Designing a nanobody against a UPF0033 domain-containing protein

The target is a UPF0033 domain-containing protein, with this sequence: MAEQKVDVKGETCPVPLVEARKALRKAAPGDIVEIEGTHPASKKEIPMAVEALGLELVDIQEKNGVWTIKIRK

The starting nanobody, numbered sequentially rather than by an antibody scheme: QVQLQESGGGLVQPGGSLRLSCAASGSISGYTVLGWYRQAPGKQREPVAISHPSGGADYAEPVKGRFTISRDNAQNKVYLQMNSLKPEDTAVYYCWLYDFLEDEESWGQGTQVTVSS

The predicted pose of the binder on its target:
Amino acid sequence: MAEQKVDVKGETCPVPLVEARKALRKAAPGDIVEIEGTHPASKKEIPMAVEALGLELVDIQEKNGVWTIKIRK
Amino acid sequence: QVQLQESGGGLVQPGGSLRLSCAASGSISGYTVLGWYRQAPGKQREPVAISHPSGGADYAEPVKGRFTISRDNAQNKVYLQMNSLKPEDTAVYYCWLYDFLEDEESWGQGTQVTVSS
């Protein structure tokens, strides 16, 4: 089981969504993809898209304007 | 597979306005990102305006306050209203779509916008 980190701090749409999806495509079943960003709309949109793919949303956290989202493939 | 076709480009004088339209050949879902990119001669293709699935938009700094993106999911269209055009806005403008569910990207063929006296 592997973990992949994706850093999209400072990026706006579409970059956080696109990079998150690419990481999920490359991940093996059971892997964790962790996305770190600052774009408020992407914090909302990524979990919605993850649910639409039928994947598990493991965790969402935010500290000092930086959010992290963990997804299990 | 979504195909995109732009229209509305042309020659316009500085300070003028144009409205670009982009028609999509298929359904636009609530997980589809839509936008406009441009490529000026000798430069890399750059984002101009991106319409979020959740209803907001992001704009490149040079166009903020002058350009407005809108989308009509029912008609499968996206628009770019360009006001106060400047010579530096001269570029080929591309309609762009990203389908998150399929992880697929689509580009239009481009429409030329030329801002010149």

Every verdict on binding here comes from a prediction of the interface, so structures and outcomes alike are computed, not measured.

1. Does the binder attach to the target better after p.Gly30Pro, which replaces a CDR1 glycine that has no lasting contact with it? No, predicted binding is about as before. Proline makes no lasting contact either. It restricts the backbone far more than glycine does, so this position seems to tolerate stiffening without profiting from it. The starting design remains the baseline.

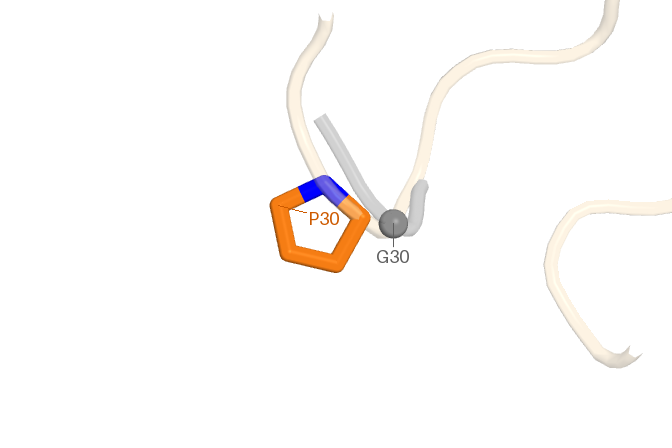
Close-up of p.Gly30Pro, with the old residue gray and the new one orange; target residues, blue in these views, are too distant to appear here. In every panel, a dashed line is a polar contact in that particular model; the text counts only contacts that most of the models share.

2. Would the p.Val33Ile/p.Phe100Ile variant be a stronger or a weaker candidate for binding? In CDR1, Val33 only grazes target Cys13, Pro14 and Leu17. In CDR3, Phe100 rests against target Leu17, Arg21, Ala49 and Leu53, with a backbone hydrogen bond to Arg21. Stronger, the prediction suggests. Ile33, one carbon larger, now nestles against target Pro14 and Leu17. Ile100 keeps only Leu17 and the backbone bond, and binder Tyr31 loses target Ala49. Better hydrophobic filling at 33 may explain the gain, but neither substitution is tested alone. Both enter the baseline.

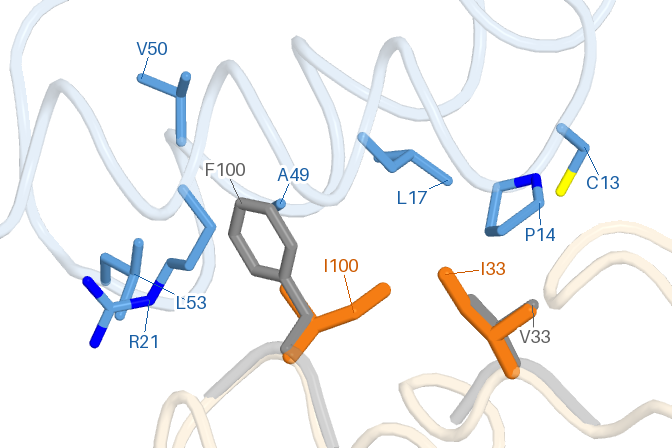
The p.Val33Ile/p.Phe100Ile sites with target Cys13, Pro14, Leu17, Arg21, Ala49 and Leu53.

3. Would you expect p.Ile100Glu/p.Asp103Gln to help the binder engage? Its Ile100 touches target Leu17 and bonds through the backbone to Arg21, while its Asp103, also in CDR3, lies against target Arg21 and forms a salt bridge with Arg25. No, the pair is predicted to hinder engagement. The binder sits differently, with Glu100 forming a salt bridge to Arg21 and Gln103 just brushing target Lys22 and Arg25. The new charge pair may be poor compensation for lost hydrophobic contact. The baseline stands.

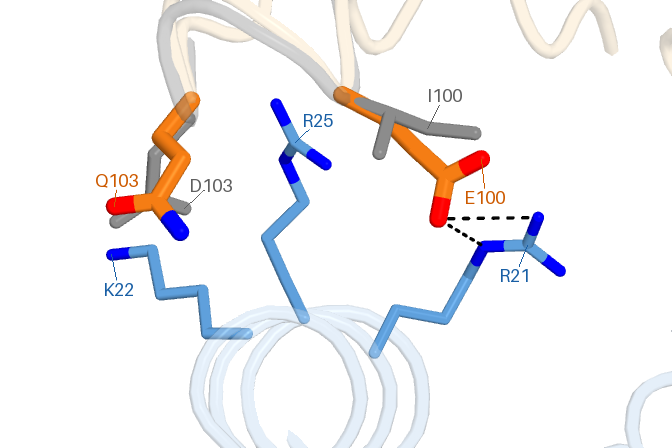
The p.Ile100Glu/p.Asp103Gln sites near target Arg21, Lys22 and Arg25, with the old binder laid onto the new pose.

4. Does p.Tyr31Ile/p.Ile33Arg make this a weaker binder? In CDR1, Tyr31 leans on target Ala52, and Ile33 on target Pro14 and Leu17. Yes, far weaker in the prediction. The variant cannot be placed reliably on the target, so there are no new contacts to read. A long, charged arginine plausibly suits that nonpolar patch badly, though losing the ring at 31 may also matter. Neither substitution is kept.

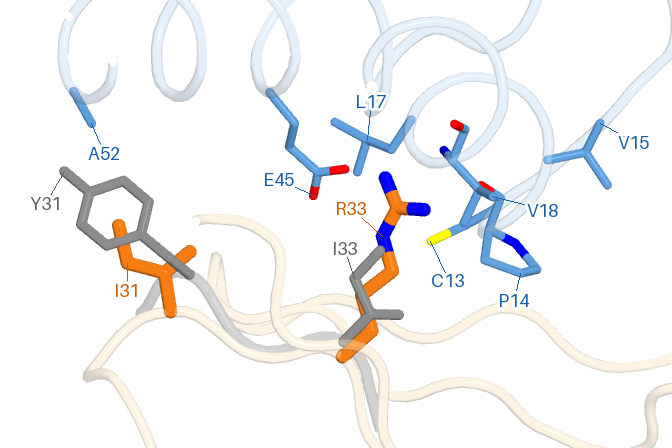
The p.Tyr31Ile/p.Ile33Arg variant laid onto the earlier pose, near target Cys13, Pro14, Leu17, Glu45 and Ala52.

5. Can you say whether the binder attaches better after p.Trp96Lys/p.Tyr98Val? Both positions are in CDR3, where Trp96 covers target Pro14 and Val18, and Tyr98 meets target Val18 and Arg21. No, it is predicted to attach much less well. No dependable binding arrangement emerges. Trading two broad rings for a charged chain and a small branched one probably strips away hydrophobic cover around Val18. The baseline is unchanged.

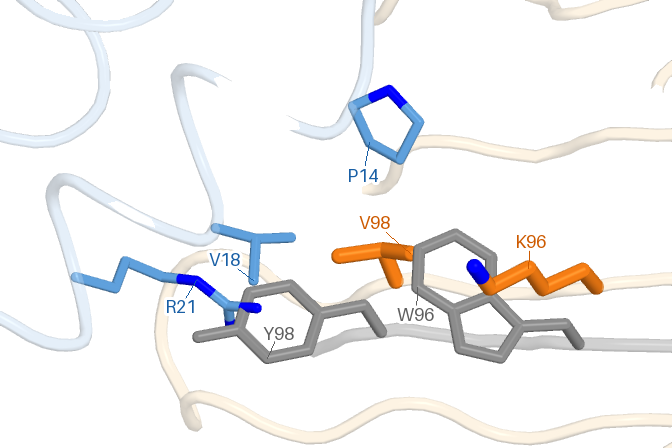
The p.Trp96Lys/p.Tyr98Val sites with target Pro14, Val18 and Arg21.

6. Would p.Tyr31Phe/p.Leu101Asn give a stronger or a weaker candidate? Binder Tyr31 touches target Ala52, and Leu101 in CDR3 touches target Leu53 while making a backbone hydrogen bond to Arg21. Weaker, it seems from the prediction. Phe31 shifts to target Met48 and Ala49, Asn101 keeps the backbone bond but loses Leu53, and binder Pro53 leaves target Leu17. A polar amide is likely a poor partner for leucine, although the shift at 31 could contribute. Both substitutions are dropped.

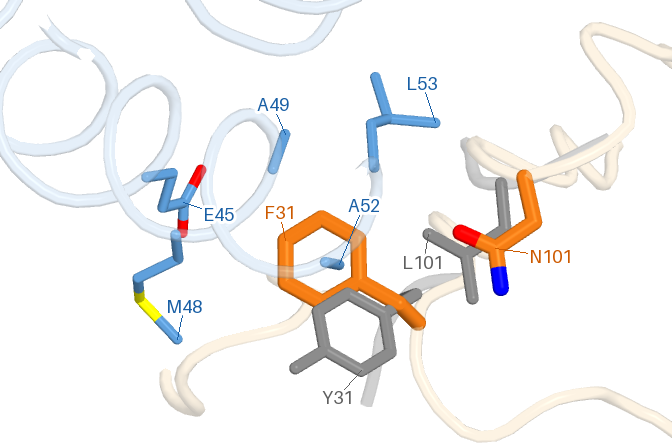
The p.Tyr31Phe/p.Leu101Asn sites with target Glu45, Met48, Ala49, Ala52 and Leu53.

7. Should p.Pro53Ala/p.Tyr98Phe help the binder engage? Its Pro53, in CDR2, sits against target Leu17 and Glu45, and its Tyr98 against target Val18 and Arg21. Yes, the pair is predicted to help. Ala53 makes a backbone hydrogen bond to Glu45, and Phe98 keeps the tyrosine's partners. Binder Tyr31, Ile33 and His52 also gain target Met48, Cys13 and His39, respectively, while binder Asp103 loses its packing against target Arg25. Alanine has the backbone NH that proline lacks, a plausible source of the gain, though the two effects cannot be separated. Both join the baseline.

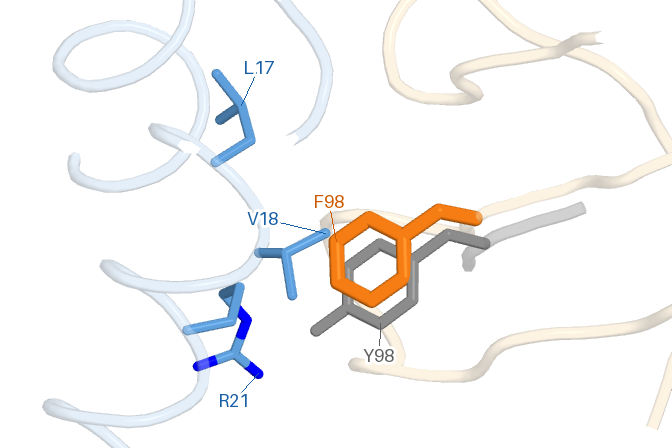
The p.Tyr98Phe site with target Leu17, Val18 and Arg21.

8. Does p.Ser54Pro weaken the binder? This CDR2 serine lies against target Glu45 and hydrogen bonds to it through both backbone and side chain. Yes, predicted binding is far weaker. Pro54 rests on target Met48 instead. Binder Ile33 loses target Cys13 and Pro14, and gains elsewhere, including a hydrogen bond from binder His52 to Glu45, do not compensate. Proline has neither a backbone NH nor a hydroxyl to offer a carboxylate, which probably explains the damage. Ser54 stays.

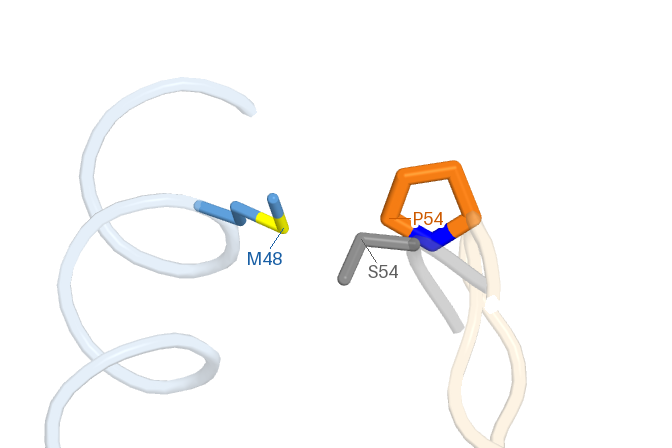
The p.Ser54Pro site beside target Met48, with the old binder laid onto the new pose.

9. After p.Asp58Asn/p.Leu101Phe, does the binder attach better than before? Its Asp58, in CDR2, hydrogen bonds to target His39, and its Leu101 touches target Ala52 and Leu53 besides making the backbone bond to Arg21. No, it is predicted to attach far less well. The complex is too uncertain to show new contacts. A neutral amide may partner histidine less well than an acid, or the rigid ring may crowd the target helix. The baseline stands.

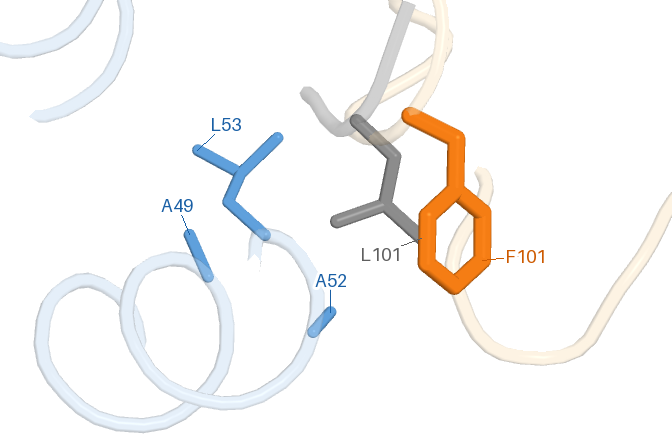
The p.Leu101Phe site with target Ala49, Ala52 and Leu53.

10. Would p.Asp58Ala/p.Leu101Asp make a stronger or a weaker candidate? The same contacts are involved: binder Asp58 with target His39, and binder Leu101 with target Arg21, Ala52 and Leu53. Much weaker, by the prediction. Again the binder finds no reliable placement. Alanine's side chain cannot hydrogen bond, and aspartate brings charge to a nonpolar surface, so either could be responsible. Neither is carried forward.

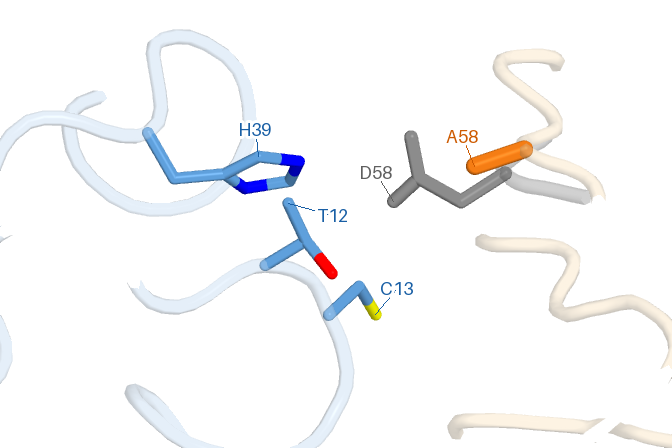
The p.Asp58Ala site near target Thr12, Cys13 and His39, with the variant laid onto the earlier pose.

11. Would you expect p.His52Tyr/p.Ser54Gly to help engagement? In CDR2, His52 contacts target Cys13, His39 and Ala41, while Ser54 hydrogen bonds to target Glu45. No, it should hinder engagement, according to the prediction. Tyr52 lies against target Leu17 and Glu45, and Gly54 merely skims Glu45 and Met48. Binder Ala53 loses its bond to Glu45, and binder Ile33 leaves target Cys13 and Pro14 as binder Tyr37 and Pro47 meet Pro14. Dismantling the hydrogen bonds around Glu45 is the likely cost. The baseline is retained.

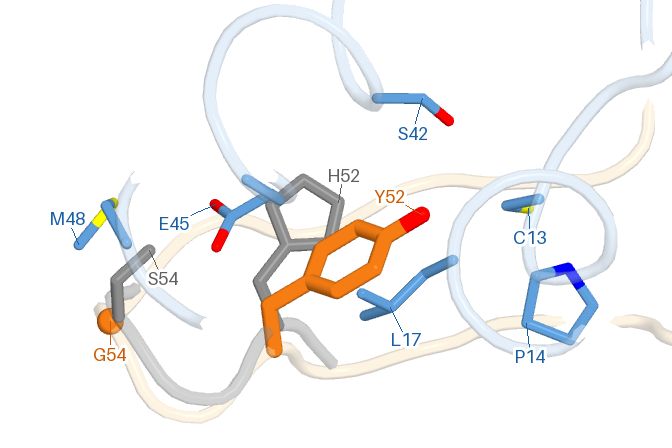
The p.His52Tyr/p.Ser54Gly sites near target Cys13, Pro14, Leu17, Glu45 and Met48, with the old binder laid onto the new pose.

12. Does p.Phe98Gln, which replaces the CDR3 ring lying on target Val18 and Arg21, make a weaker binder? Yes, one predicted to be far weaker. No trustworthy complex remains to inspect. Since tyrosine and phenylalanine both sit well here, the site probably needs a broad hydrophobic face, which flexible, polar glutamine lacks. Phe98 stays.

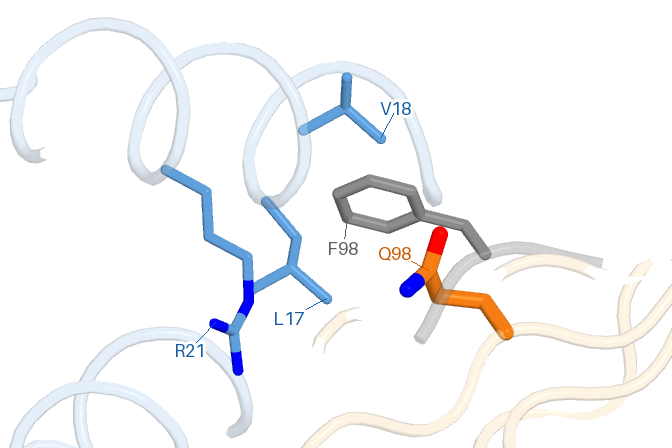
The p.Phe98Gln site with target Leu17, Val18 and Arg21.

13. Could you say whether the binder attaches better after p.Leu34Met/p.Asp103Ser? Its Leu34, in CDR1, has no lasting target contact, and its Asp103 touches target Arg21 and forms a salt bridge with Arg25. Yes, it is predicted to attach better. Met34 makes no lasting contact either, and Ser103 keeps Arg21 without the salt bridge. Elsewhere, binder His52 gains a hydrogen bond to target Glu45, binder Ile33 trades target Pro14 and Leu17 for Glu45, and binder Ile50 loses Pro14. Resettling around Glu45 may be the benefit, but the contacts do not reveal which substitution causes it. Both enter the baseline.

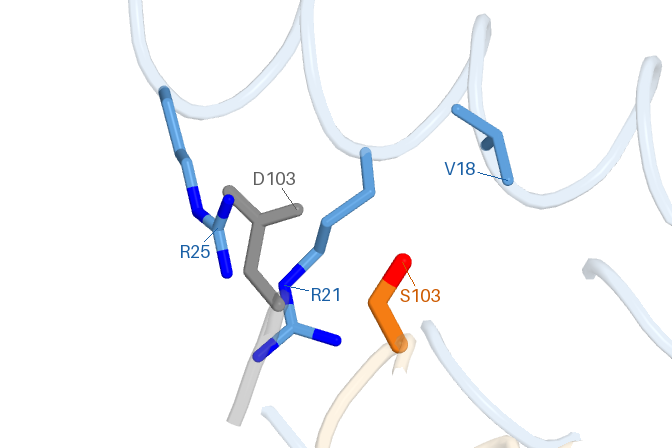
The p.Asp103Ser site with target Val18, Arg21 and Arg25.

14. Is the p.Leu101Gln/p.Ser103Lys variant a stronger or a weaker candidate? Both CDR3 residues meet target Arg21, Leu101 through a backbone hydrogen bond and Ser103 by resting against it. Far weaker, the prediction indicates. The binder's position becomes uncertain. Lysine would bring positive charge near target Arg21 and Arg25, so repulsion is a reasonable guess, alongside the loss of a hydrophobic side chain at 101. The baseline stands.

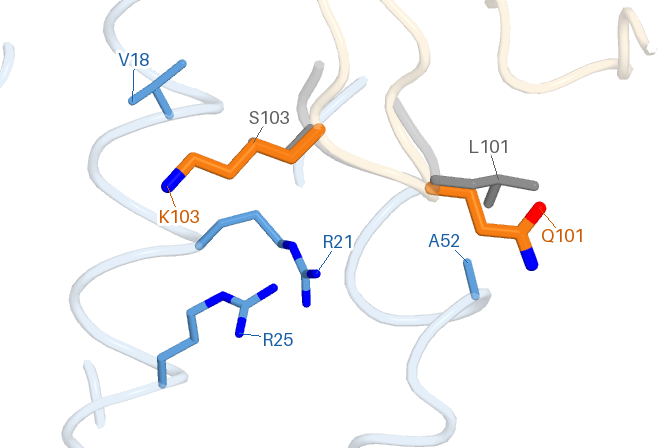
The p.Leu101Gln/p.Ser103Lys sites with target Val18, Arg21, Arg25 and Ala52.

15. Would you expect p.Asp58Glu to help, given that this CDR2 aspartate hydrogen bonds to target His39? Yes, it is predicted to help engagement. Glu58 keeps the hydrogen bond and also lies against His39. The extra methylene seems to allow closer contact while preserving the negative charge. This variant becomes the baseline.

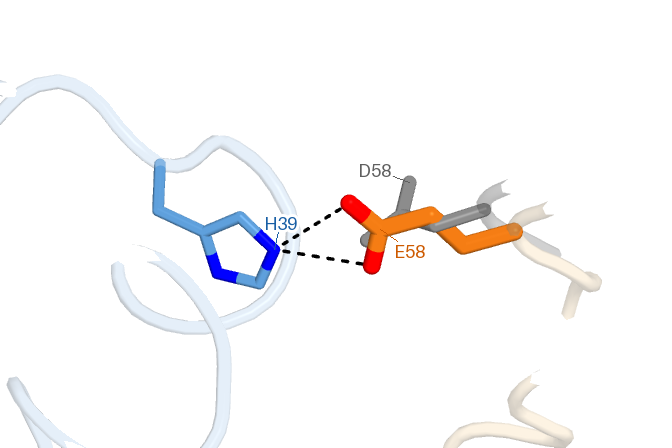
The p.Asp58Glu site with target His39.

16. Does p.Ile33Met make this a weaker binder? By this step, Ile33 in CDR1 sits against target Cys13 and Glu45. Yes, computed binding is far weaker. Met33 keeps only Cys13, and binder His52 loses its hydrogen bond to Glu45, although binder Leu101 gains target Ala49. Both side chains are hydrophobic, so shape probably matters: compact, branched isoleucine may support its neighbors better than long, flexible methionine. Ile33 stays.

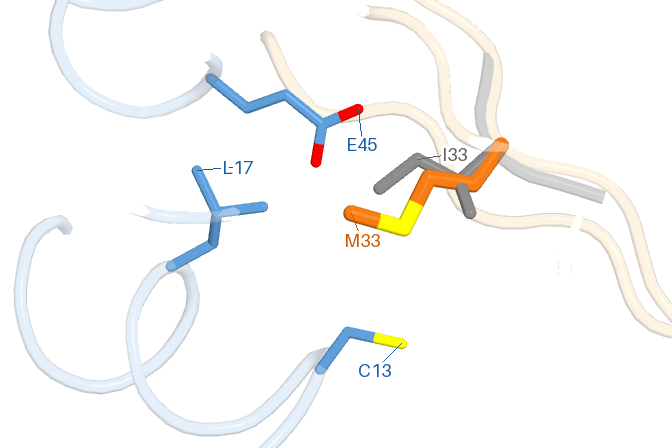
The p.Ile33Met site with target Cys13, Leu17 and Glu45.

17. Does the binder attach better after p.Ile100Val/p.Leu101Ser? In CDR3, Ile100 contacts target Leu17, Glu45 and Ala49, and Leu101 makes its backbone bond to target Arg21. No, it is predicted to attach much less well. Val100 keeps Leu17 and Ala49 but loses Glu45, and Ser101 only grazes target Arg21, Ala52 and Leu53. Binder Ala53 gains packing against Glu45, but binder Ser54 loses a hydrogen bond to it and binder Tyr31 leaves Ala52. Shrinking two adjacent side chains seems to loosen the wider interface. Neither is kept.

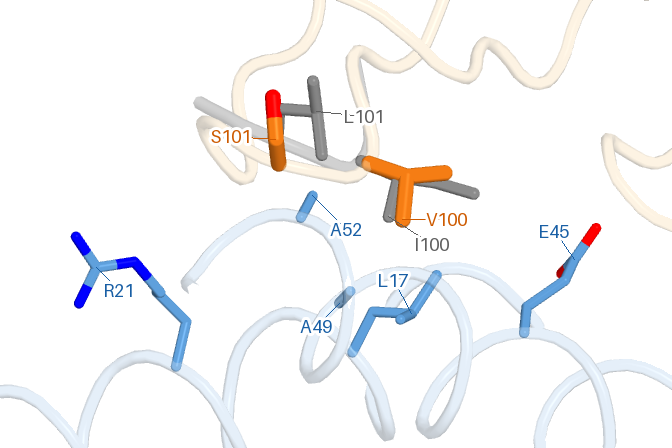
The p.Ile100Val/p.Leu101Ser sites with target Leu17, Arg21, Glu45, Ala49 and Ala52.

The best design is the baseline from step 15, predicted to bind far better than the start and with a confidently modelled interface. It carries p.Val33Ile/p.Leu34Met/p.Pro53Ala/p.Asp58Glu/p.Tyr98Phe/p.Phe100Ile/p.Asp103Ser.

Its sequence: QVQLQESGGGLVQPGGSLRLSCAASGSISGYTIMGWYRQAPGKQREPVAISHASGGAEYAEPVKGRFTISRDNAQNKVYLQMNSLKPEDTAVYYCWLFDILESEESWGQGTQVTVSS

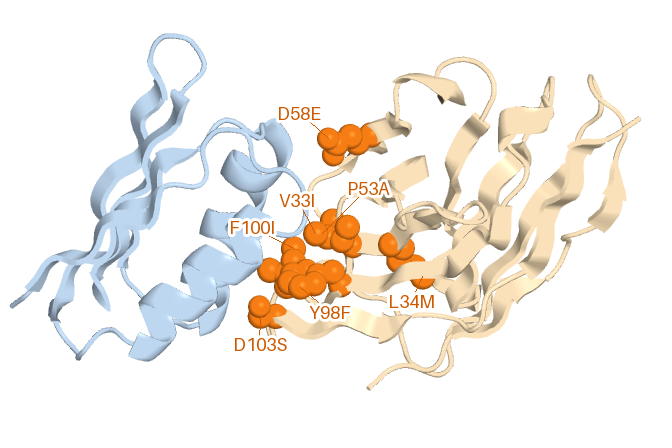
The whole final complex, with the target pale blue, the binder pale orange and the side chains that differ from the start as orange spheres.

For this target, the predictions favor a binder that surrounds target Glu45 with hydrogen bond donors. CDR2 supplies them through His52, the backbone of Ala53, and the backbone and hydroxyl of Ser54. Nearby, target His39 is better served by glutamate than by aspartate at binder position 58.

They also favor well-fitted hydrophobic cover over target Cys13, Pro14, Leu17 and Val18, provided by aromatic rings at binder positions 96 and 98 and isoleucines at 33, 50 and 100. Binder Tyr31 extends that cover to target Met48 and Ala52. In CDR3, Leu101 and Glu102 make backbone hydrogen bonds to target Arg21 and Arg25, respectively, and a small serine suffices at 103. Every variant replacing Leu101 has weaker predicted binding, though each also carries a second substitution.

The clearest things to avoid in the binder, each tested alone, are proline at 54, glutamine at 98 and methionine at 33. With less certainty, because the substitutions come in pairs, the predictions also disfavor charge at 33, 96, 100 or 101, lysine at 103, and loss of the acid at 58.